# Designing a minibinder against an actinomycete VOC domain protein

The binder covers a stretch of strands, loops and helix on a VOC domain-containing protein from Actinomycetes, a surface that mixes nonpolar and acidic side chains. The binder has 66 residues and makes most of its contacts through its second helix and tail. Structures and outcomes here are all computed, with nothing measured in a lab.

Target sequence: MTPLIKFTDLYHTGIVVEDVDAAKAEYSDLTGVTWGPEGEVDMPVCLPDGPTTVSFRFAYTTQGPHHLELVRQIPGTLWTVSGPGQVHHLGYWCDDVEAASAELTRRGLPLCAKIGVDDPDAAAPFVIHQARTGAYVELVDAAMRPVIFGGQS

Starting binder: SKEEMKEIRRIELTAEAAALKAEIEELKKQIAETKSGKEKAELKKELKATEKKHYLPEGKLVFPQN

This is the structural model for those sequences.
Amino acid sequence: MTPLIKFTDLYHTGIVVEDVDAAKAEYSDLTGVTWGPEGEVDMPVCLPDGPTTVSFRFAYTTQGPHHLELVRQIPGTLWTVSGPGQVHHLGYWCDDVEAASAELTRRGLPLCAKIGVDDPDAAAPFVIHQARTGAYVELVDAAMRPVIFGGQS
Amino acid sequence: SKEEMKEIRRIELTAEAAALKAEIEELKKQIAETKSGKEKAELKKELKATEKKHYLPEGKLVFPQN
């Protein structure tokens, strides 16, 4: 039986922080990671309350195979600083995001965000669902892999 | 110059994204005008494929490139 989301497609852990610069410095000091180029971008998103535009600031570690991602908090959205001992999301490469998202919804795991589109019915490169444990699960279209990581030197 | 080449690339990506967005809008118009369920289903399939193509130039504009 083929799993809906392959564990081996897990490629990043996301952490939402108030101060991206301080968090980068802390993790570099603790673990020796280095950081790729930062994205800071206005993106359309579809949230439960409807479409809106959010300003993302984010960075991935240069080291893999598993990456850490830091995301600046966005008040009023699901991108909020997690409680003690918590990370924000686990992100997975996904070949068919729409099909996987529909199946997650059918299983009762709600869609929390579509990212990169202003039409809730459009195919999106990123979606976030919430697992029953409370943790966010992010599906990322595998076609975005060279786009996200191809900008690293 | 390096700055000029980056601007040329940005212009090219913006044009590519705009062309794909125009195709998406045309497909939506055709779907709204089509009465045949079979033909409408084919157009919706093409719409989804075109939306997926549109990710790439959009993503290249928003993610840092090197």
């Amino acid at each position: 039986m083929t799993p809906l989301i392959k564990f081996t497609d897990l490629y990043h852990t996301g952490i939402v922080v108030e101060d991206v610069d301080a968090a980068k410095a802390e993790y570099s000091d603790l673990t020796g990671v280095t950081w790729g180029p930062e994205g800071e971008v206005d993106m359309p998103v579809c949230l439960p309350d409807g479409p809106t535009t959010v300003s993302f600031r984010f960075a991935y570690t240069t080291q893999g195979p598993h990456h850490l991602e830091l995301v600046r908090q966005i008040p009023g959205t699901l991108w909020t600083v997690s409680g003690p001992g918590q990370v924000h999301h686990l992100g997975y490469w996904c070949d068919d995001v729409e099909a996987a998202s529909a199946e997650l919804t059918r299983r009762g795991l709600p869609l929390c965000a579509k990212i990169g589109v202003d039409d809730p019915d459009a195919a999106a490169p990123f979606v976030i669902h919430q697992a029953r444990t409370g943790a966010y699960v992010e599906l990322v279209d595998a076609a975005m892999r060279p786009v996200i990581f191809g900008g690293q030197s | 110059s390096k700055e000029e080449m980056k601007e040329i690339r940005r212009i090219e990506l913006t044009a590519e994204a705009a062309a794909l967005k125009a195709e998406i809008e045309e497909l939506k118009k055709q779907i709204a005008e089509t009465k045949s369920g079979k033909e409408k289903a084919e157009l919706k399939k093409e719409l989804k494929a075109t939306e997926k193509k549109h990710y790439l130039p959009e993503g290249k504009l928003v993610f840092p490139q090197n």

Each round changes the running best, initially the starting binder. All substitutions are in the binder.

## Round 1: L27I and K52R

Are L27I and K52R worth making? Probably not; binding is predicted to fall sharply. Binder Leu27, in the first helix, has no steady target contact, while Lys52, in the second, forms a salt bridge with target Asp96. Arginine keeps the charge, yet the variant has no reliable pose, and the contacts do not explain why.

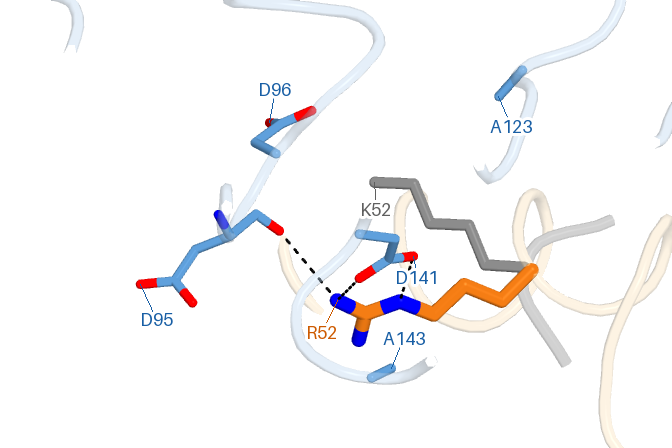
K52R near target Asp95, Asp96 and Asp141, with the old side chain gray, the new one orange and target residues blue. Each close-up shows one of several predicted models, with close polar atoms joined by dashes; the text follows the consensus of the predictions, so the two can differ.

## Round 2: E51P and K60Y

Do E51P and K60Y improve affinity over the running best? No, predicted affinity is far poorer. Binder Glu51 touches target Ala122 and hydrogen-bonds to the Ala123 backbone, while binder Lys60 rests against target Val147. The new pose is uncertain. Proline may disturb the second helix, though tyrosine could share the blame.

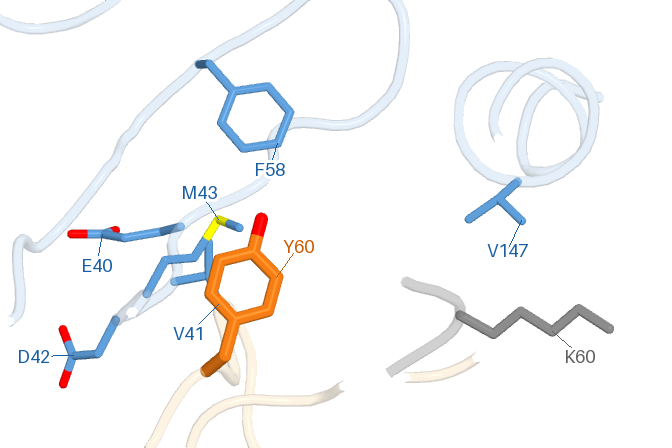
K60Y, overlaid on the earlier pose, near target Val41, Met43 and Val147.

## Round 3: L56F and Q65M

Is there any binding penalty from L56F and Q65M? Yes, a large one is predicted. Binder Leu56 meets target Ala143, and Gln65, in the tail, hydrogen-bonds to the target's Val147 backbone. Methionine cannot replace that bond and phenylalanine may be too bulky, but no dependable pose emerges to show either.

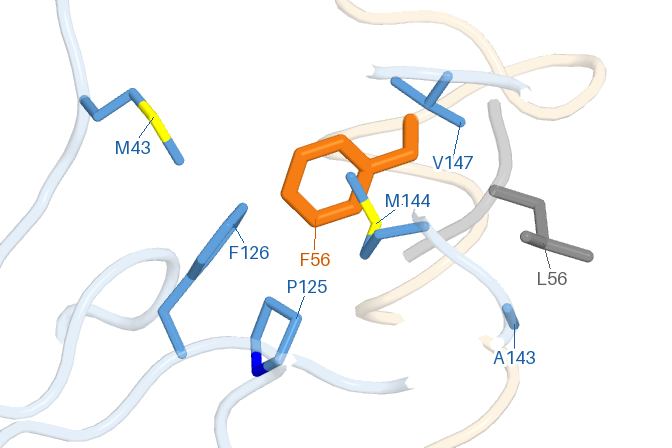
L56F near target Ala143, Met144 and Val147.

## Round 4: L56E and K60F

Would L56E and K60F pay off? Probably not; a steep drop in binding is expected. The original side chains lie against target Ala143 and Val147, and the variant cannot be placed confidently. Glutamate may be a poor match for the nonpolar Ala143.

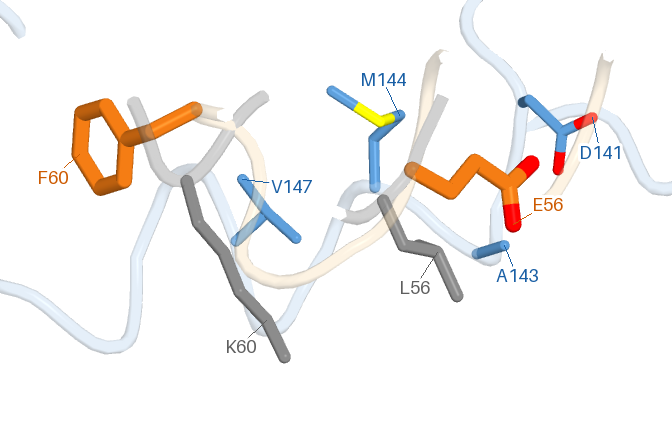
L56E and K60F, overlaid on the earlier pose, near target Asp141, Ala143 and Val147.

## Round 5: I24E and G59F

Do I24E and G59F give better affinity than the running best has? Yes, better affinity is predicted. Binder position 24 makes no steady contact before or after. Binder Gly59 only grazes target Met144 and Val147, whereas Phe59 nestles against target Met43, Gly116, Pro125, Phe126 and Met144. Filling this nonpolar pocket is the likely reason, although neither substitution is tested alone. Both carry forward.

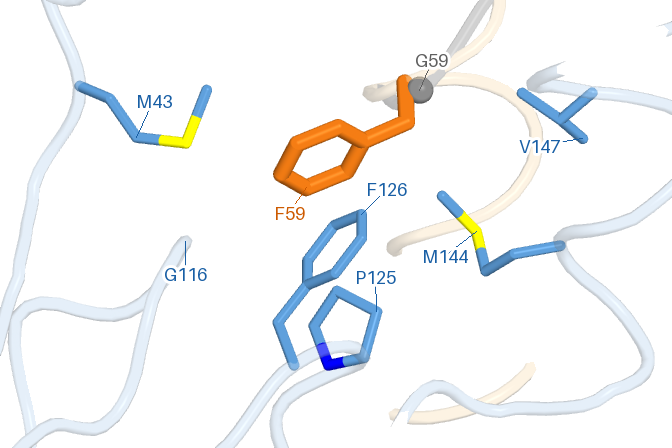
G59F among target Met43, Gly116, Pro125, Phe126 and Met144.

## Round 6: E51P and K52Q

Any cost to binding from E51P and K52Q? Yes, a heavy predicted cost, with no trustworthy pose. Proline cannot make Glu51's hydrogen bond to target Ala123, and glutamine lacks the charge that pairs Lys52 with target Asp96. Either loss, or a distorted helix, could be responsible.

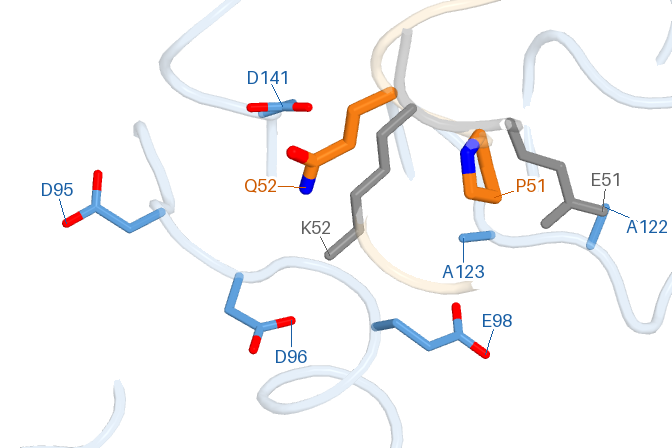
E51P and K52Q near target Asp96, Ala122 and Ala123.

## Round 7: Y55T and V62S

Are Y55T and V62S worthwhile? Probably not; predicted binding falls a long way. Binder Tyr55 lies across target Ala123, Ala124, Pro125 and Met144 and hydrogen-bonds to Asp141. Binder Val62 touches target Val41 and Met43. The new pose is unresolved, but these smaller polar side chains probably give up too much packing.

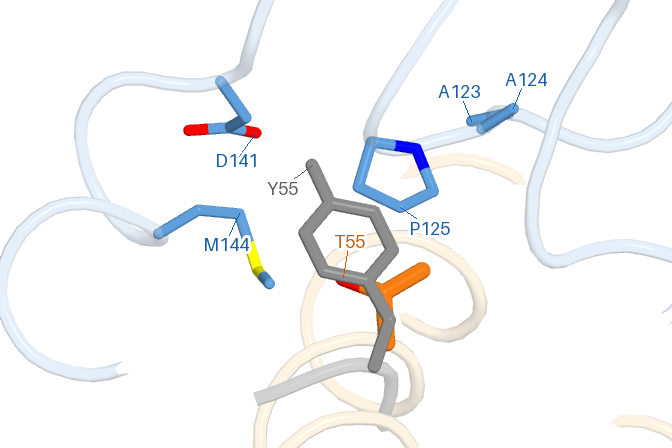
Y55T near target Ala123, Ala124, Pro125, Asp141 and Met144.

## Round 8: E51F and K52A

Do E51F and K52A beat the running best on affinity? No, computed affinity is much poorer, and the pose is unreliable. Neither side chain can keep the polar links to target Ala123 and Asp96, so this pair may be damaging even without a proline.

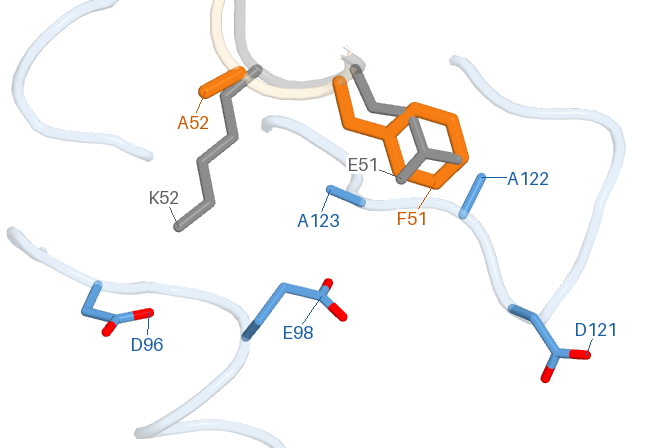
E51F and K52A, overlaid on the earlier pose, near target Asp96, Ala122 and Ala123.

## Round 9: K52V and N66I

Do K52V and N66I carry a binding penalty? Yes, a large one in the prediction. Binder Val52 gives up the salt bridge to target Asp96 and merely brushes Ala123 and Asp141. The binder's terminal residue has no steady contact in either form, so suspicion falls on the loss of lysine.

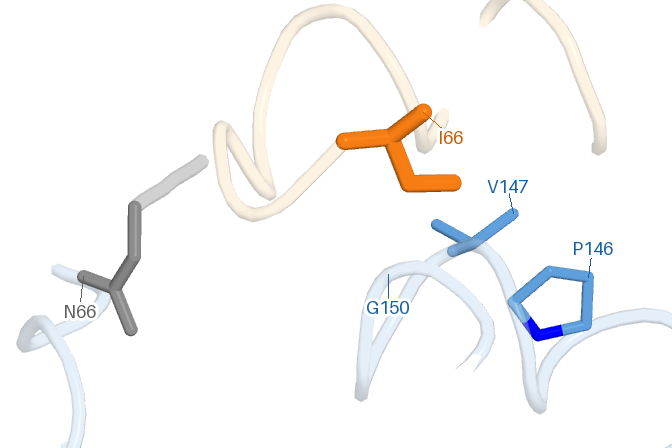
N66I, with the old binder overlaid on the new pose, near target Pro146, Val147 and Gly150.

## Round 10: Y55H and K60F

Is it worth trying Y55H and K60F? Probably not; binding is predicted to weaken. Binder His55 keeps target Ala124 and Pro125 and hydrogen-bonds to the Ala123 backbone, but loses Asp141 and Met144. Binder Phe60 adds target Pro146 to its Val147 contact, while Lys52 trades the Asp96 salt bridge for a bond to the target's Asp95 backbone. The extra packing apparently fails to cover the losses.

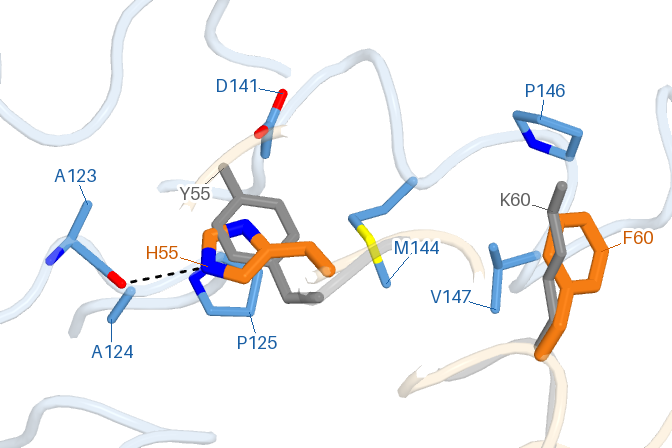
Y55H and K60F near target Ala123, Pro125, Asp141, Pro146 and Val147.

## Round 11: K60M and F63M

Is affinity better with K60M and F63M? No, it is predicted to be about equal, so the running best stays. Binder Met60 still touches target Val147, suggesting that the charge is dispensable here. In the tail, Met63 keeps target Phe58 and Ile148 but loses Phe126 and Val147. A flexible nonpolar chain seems an adequate substitute for the ring.

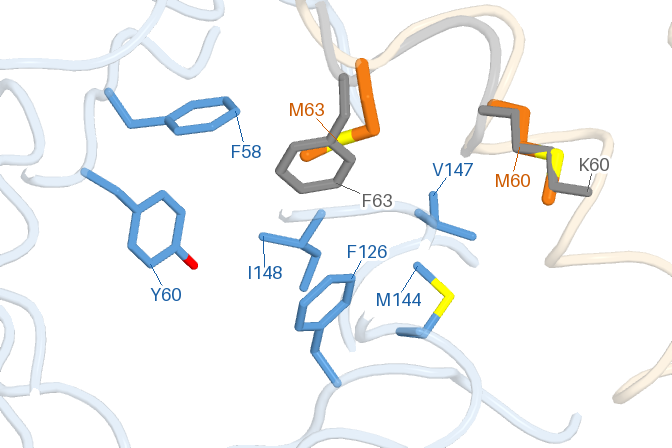
K60M and F63M near target Phe58, Phe126, Val147 and Ile148.

## Round 12: F63L and P64A

Any binding penalty from F63L and P64A? Yes, a severe one is expected. Binder Leu63 retains only target Val147, and Ala64 loses proline's contacts with target Pro37, Glu38 and Gly39. Binder Phe59 also slips from target Gly116 and Pro125. Leucine's shorter reach or a looser tail may unsettle the neighboring packing.

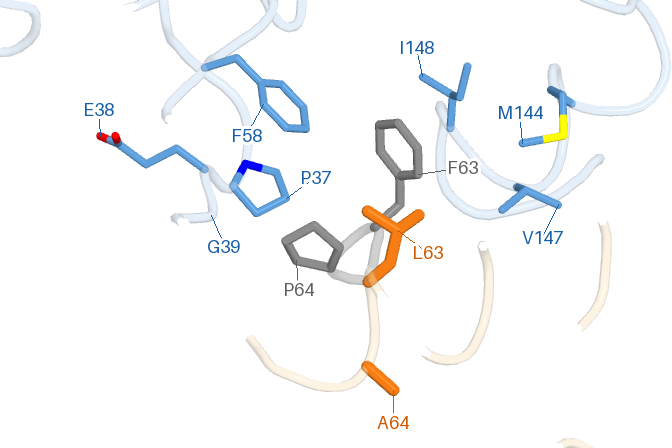
F63L and P64A near target Pro37, Glu38, Gly39, Phe58 and Val147.

## Round 13: P57T and E58F

Are P57T and E58F worth adopting? Probably, yes; a gain in binding is predicted. Binder position 57 has no steady contact either way, though removing proline may ease the helix. Binder Glu58 hardly reaches target Gly116, while its replacement ring settles onto target Met43 and Pro44. Elsewhere, binder Lys21 gains a salt bridge to target Asp118, and Lys52 switches from target Asp96 to Asp141. Binder Glu51 nears the like-charged target Asp119, and Phe63 loses target Phe126. The new nonpolar packing plausibly helps, but the two substitutions cannot be separated. Both carry forward.

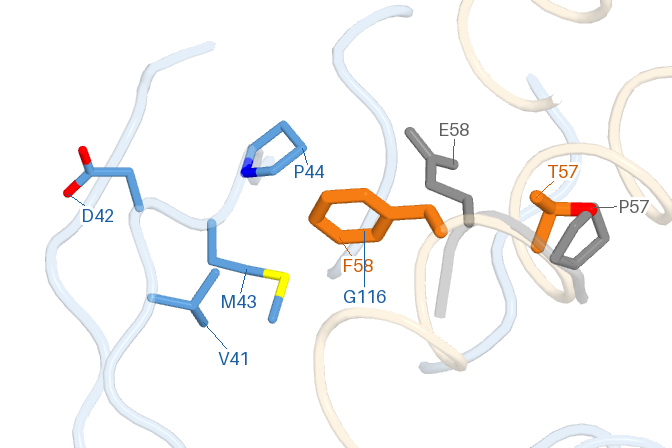
P57T and E58F near target Met43, Pro44 and Gly116.

## Round 14: E51W and F59K

Do E51W and F59K raise affinity above the running best? No, modelled affinity is far poorer, with no convincing pose. Tryptophan removes the acid near target Asp119 but cannot reproduce its hydrogen bond to Ala123. Lysine would put a charge in Phe59's nonpolar pocket, probably a costly change.

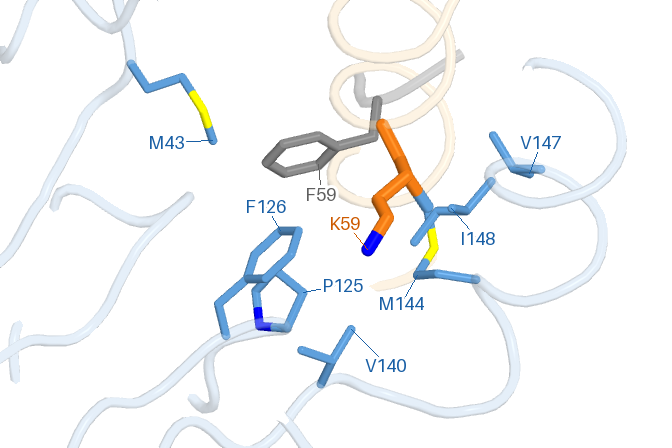
F59K near target Met43, Pro125, Phe126 and Met144.

## Round 15: Y55I and F63Y

Does binding suffer with Y55I and F63Y? Yes, greatly, by prediction. Binder Tyr63 preserves the contacts with target Phe58, Tyr60, Val147 and Ile148. Binder Ile55, however, touches only target Val117 and Pro125, losing the Asp141 hydrogen bond, and Glu51 lets go of target Ala122 and Ala123. Position 55 is the likelier cause.

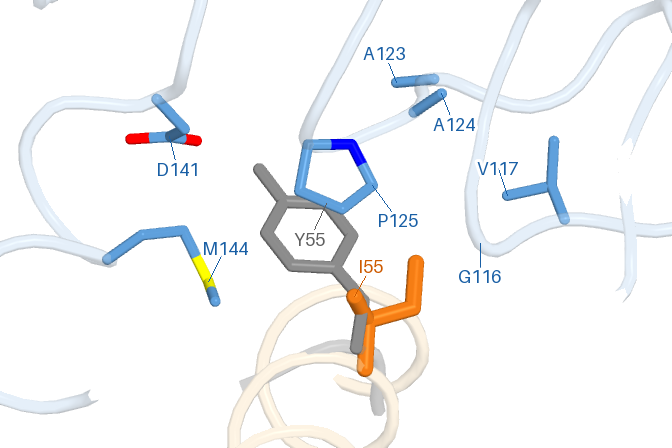
Y55I near target Val117, Pro125, Asp141 and Met144.

## Round 16: K48D and E51Q

Are K48D and E51Q worth it? Not for binding; little change is expected, and the running best stays. Binder Asp48 loses lysine's salt bridge to target Glu98. Binder Gln51 keeps target Ala122 and sheds the repulsion from Asp119, but drops the Ala123 hydrogen bond, while Tyr55 also loses Ala123. These effects may cancel, or each may matter little.

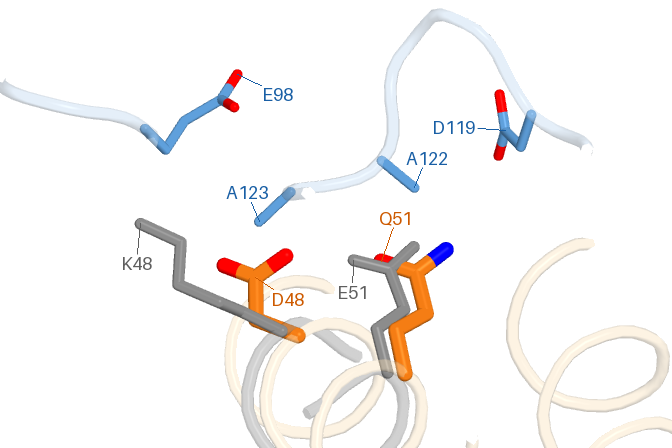
K48D and E51Q near target Glu98, Asp119, Ala122 and Ala123.

## Round 17: Y55W and V62P

Do Y55W and V62P offer better affinity than the running best? No, poorer affinity is predicted. Binder Trp55 still touches target Pro125, Asp141 and Met144, but hydrogen-bonds to the Ala123 backbone instead of Asp141. Binder Pro62 keeps target Val41 and Phe58, and the binder's own Phe58 gains Val41. Binder Glu51, Leu56 and Lys60 lose links to target Ala123, Met144 and Val147, respectively, suggesting that the larger ring or the proline shifts the helix.

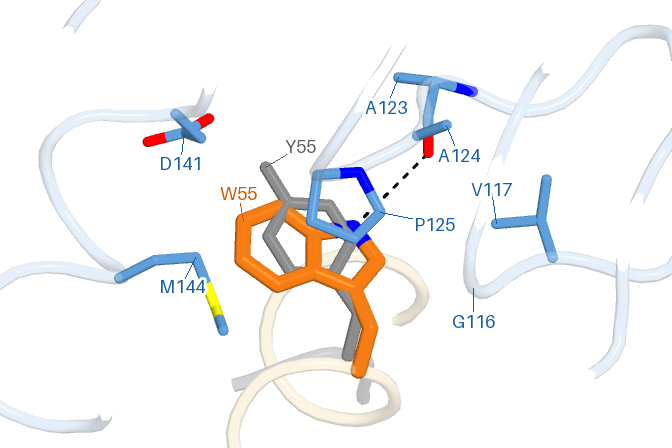
Y55W near target Ala123, Pro125, Asp141 and Met144.

## What this target wants

The overall best comes from round 13 and carries I24E, P57T, E58F and G59F. Its interface is modelled with confidence, and it is predicted to bind far better than the starting binder.

Final binder: SKEEMKEIRRIELTAEAAALKAEEEELKKQIAETKSGKEKAELKKELKATEKKHYLTFFKLVFPQN

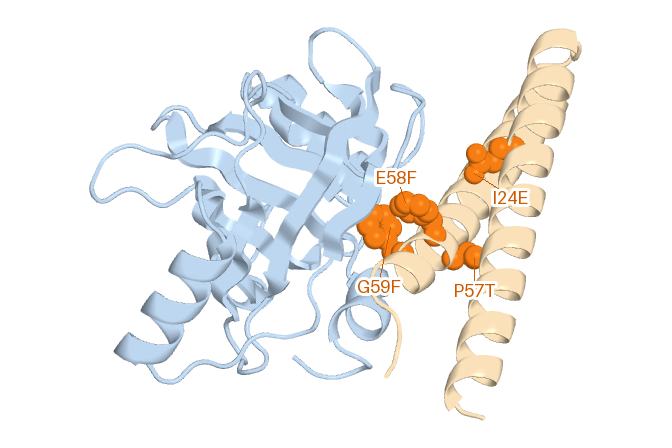
The final complex, with the target pale blue, the binder pale orange and the side chains changed from the start as orange spheres.

The predictions favor a nonpolar core, with binder Phe58 on target Met43 and Pro44, and binder Phe59 in the pocket around target Pro125, Phe126 and Met144. Binder Leu56, Val62 and Phe63 extend that core. Position 63 appears to accept methionine, and a long, flexible lysine or methionine suits position 60.

Tyrosine is favored at binder position 55, probably because it both covers target Pro125 and hydrogen-bonds to Asp141. Lysine is favored at 52, facing the target's aspartates, and even arginine is not a demonstrated substitute. Binder Lys21 and Lys28 pair with target Asp118 and Asp119, though neither is tested. Lys48 seems less important, and position 51 appears to take glutamate or glutamine.

The predictions argue against proline or aromatics at 51, charge at 56 or 59, extra bulk at 56, and replacing Lys52 or Tyr55. Because every substitution comes paired with another, each of these preferences remains an inference.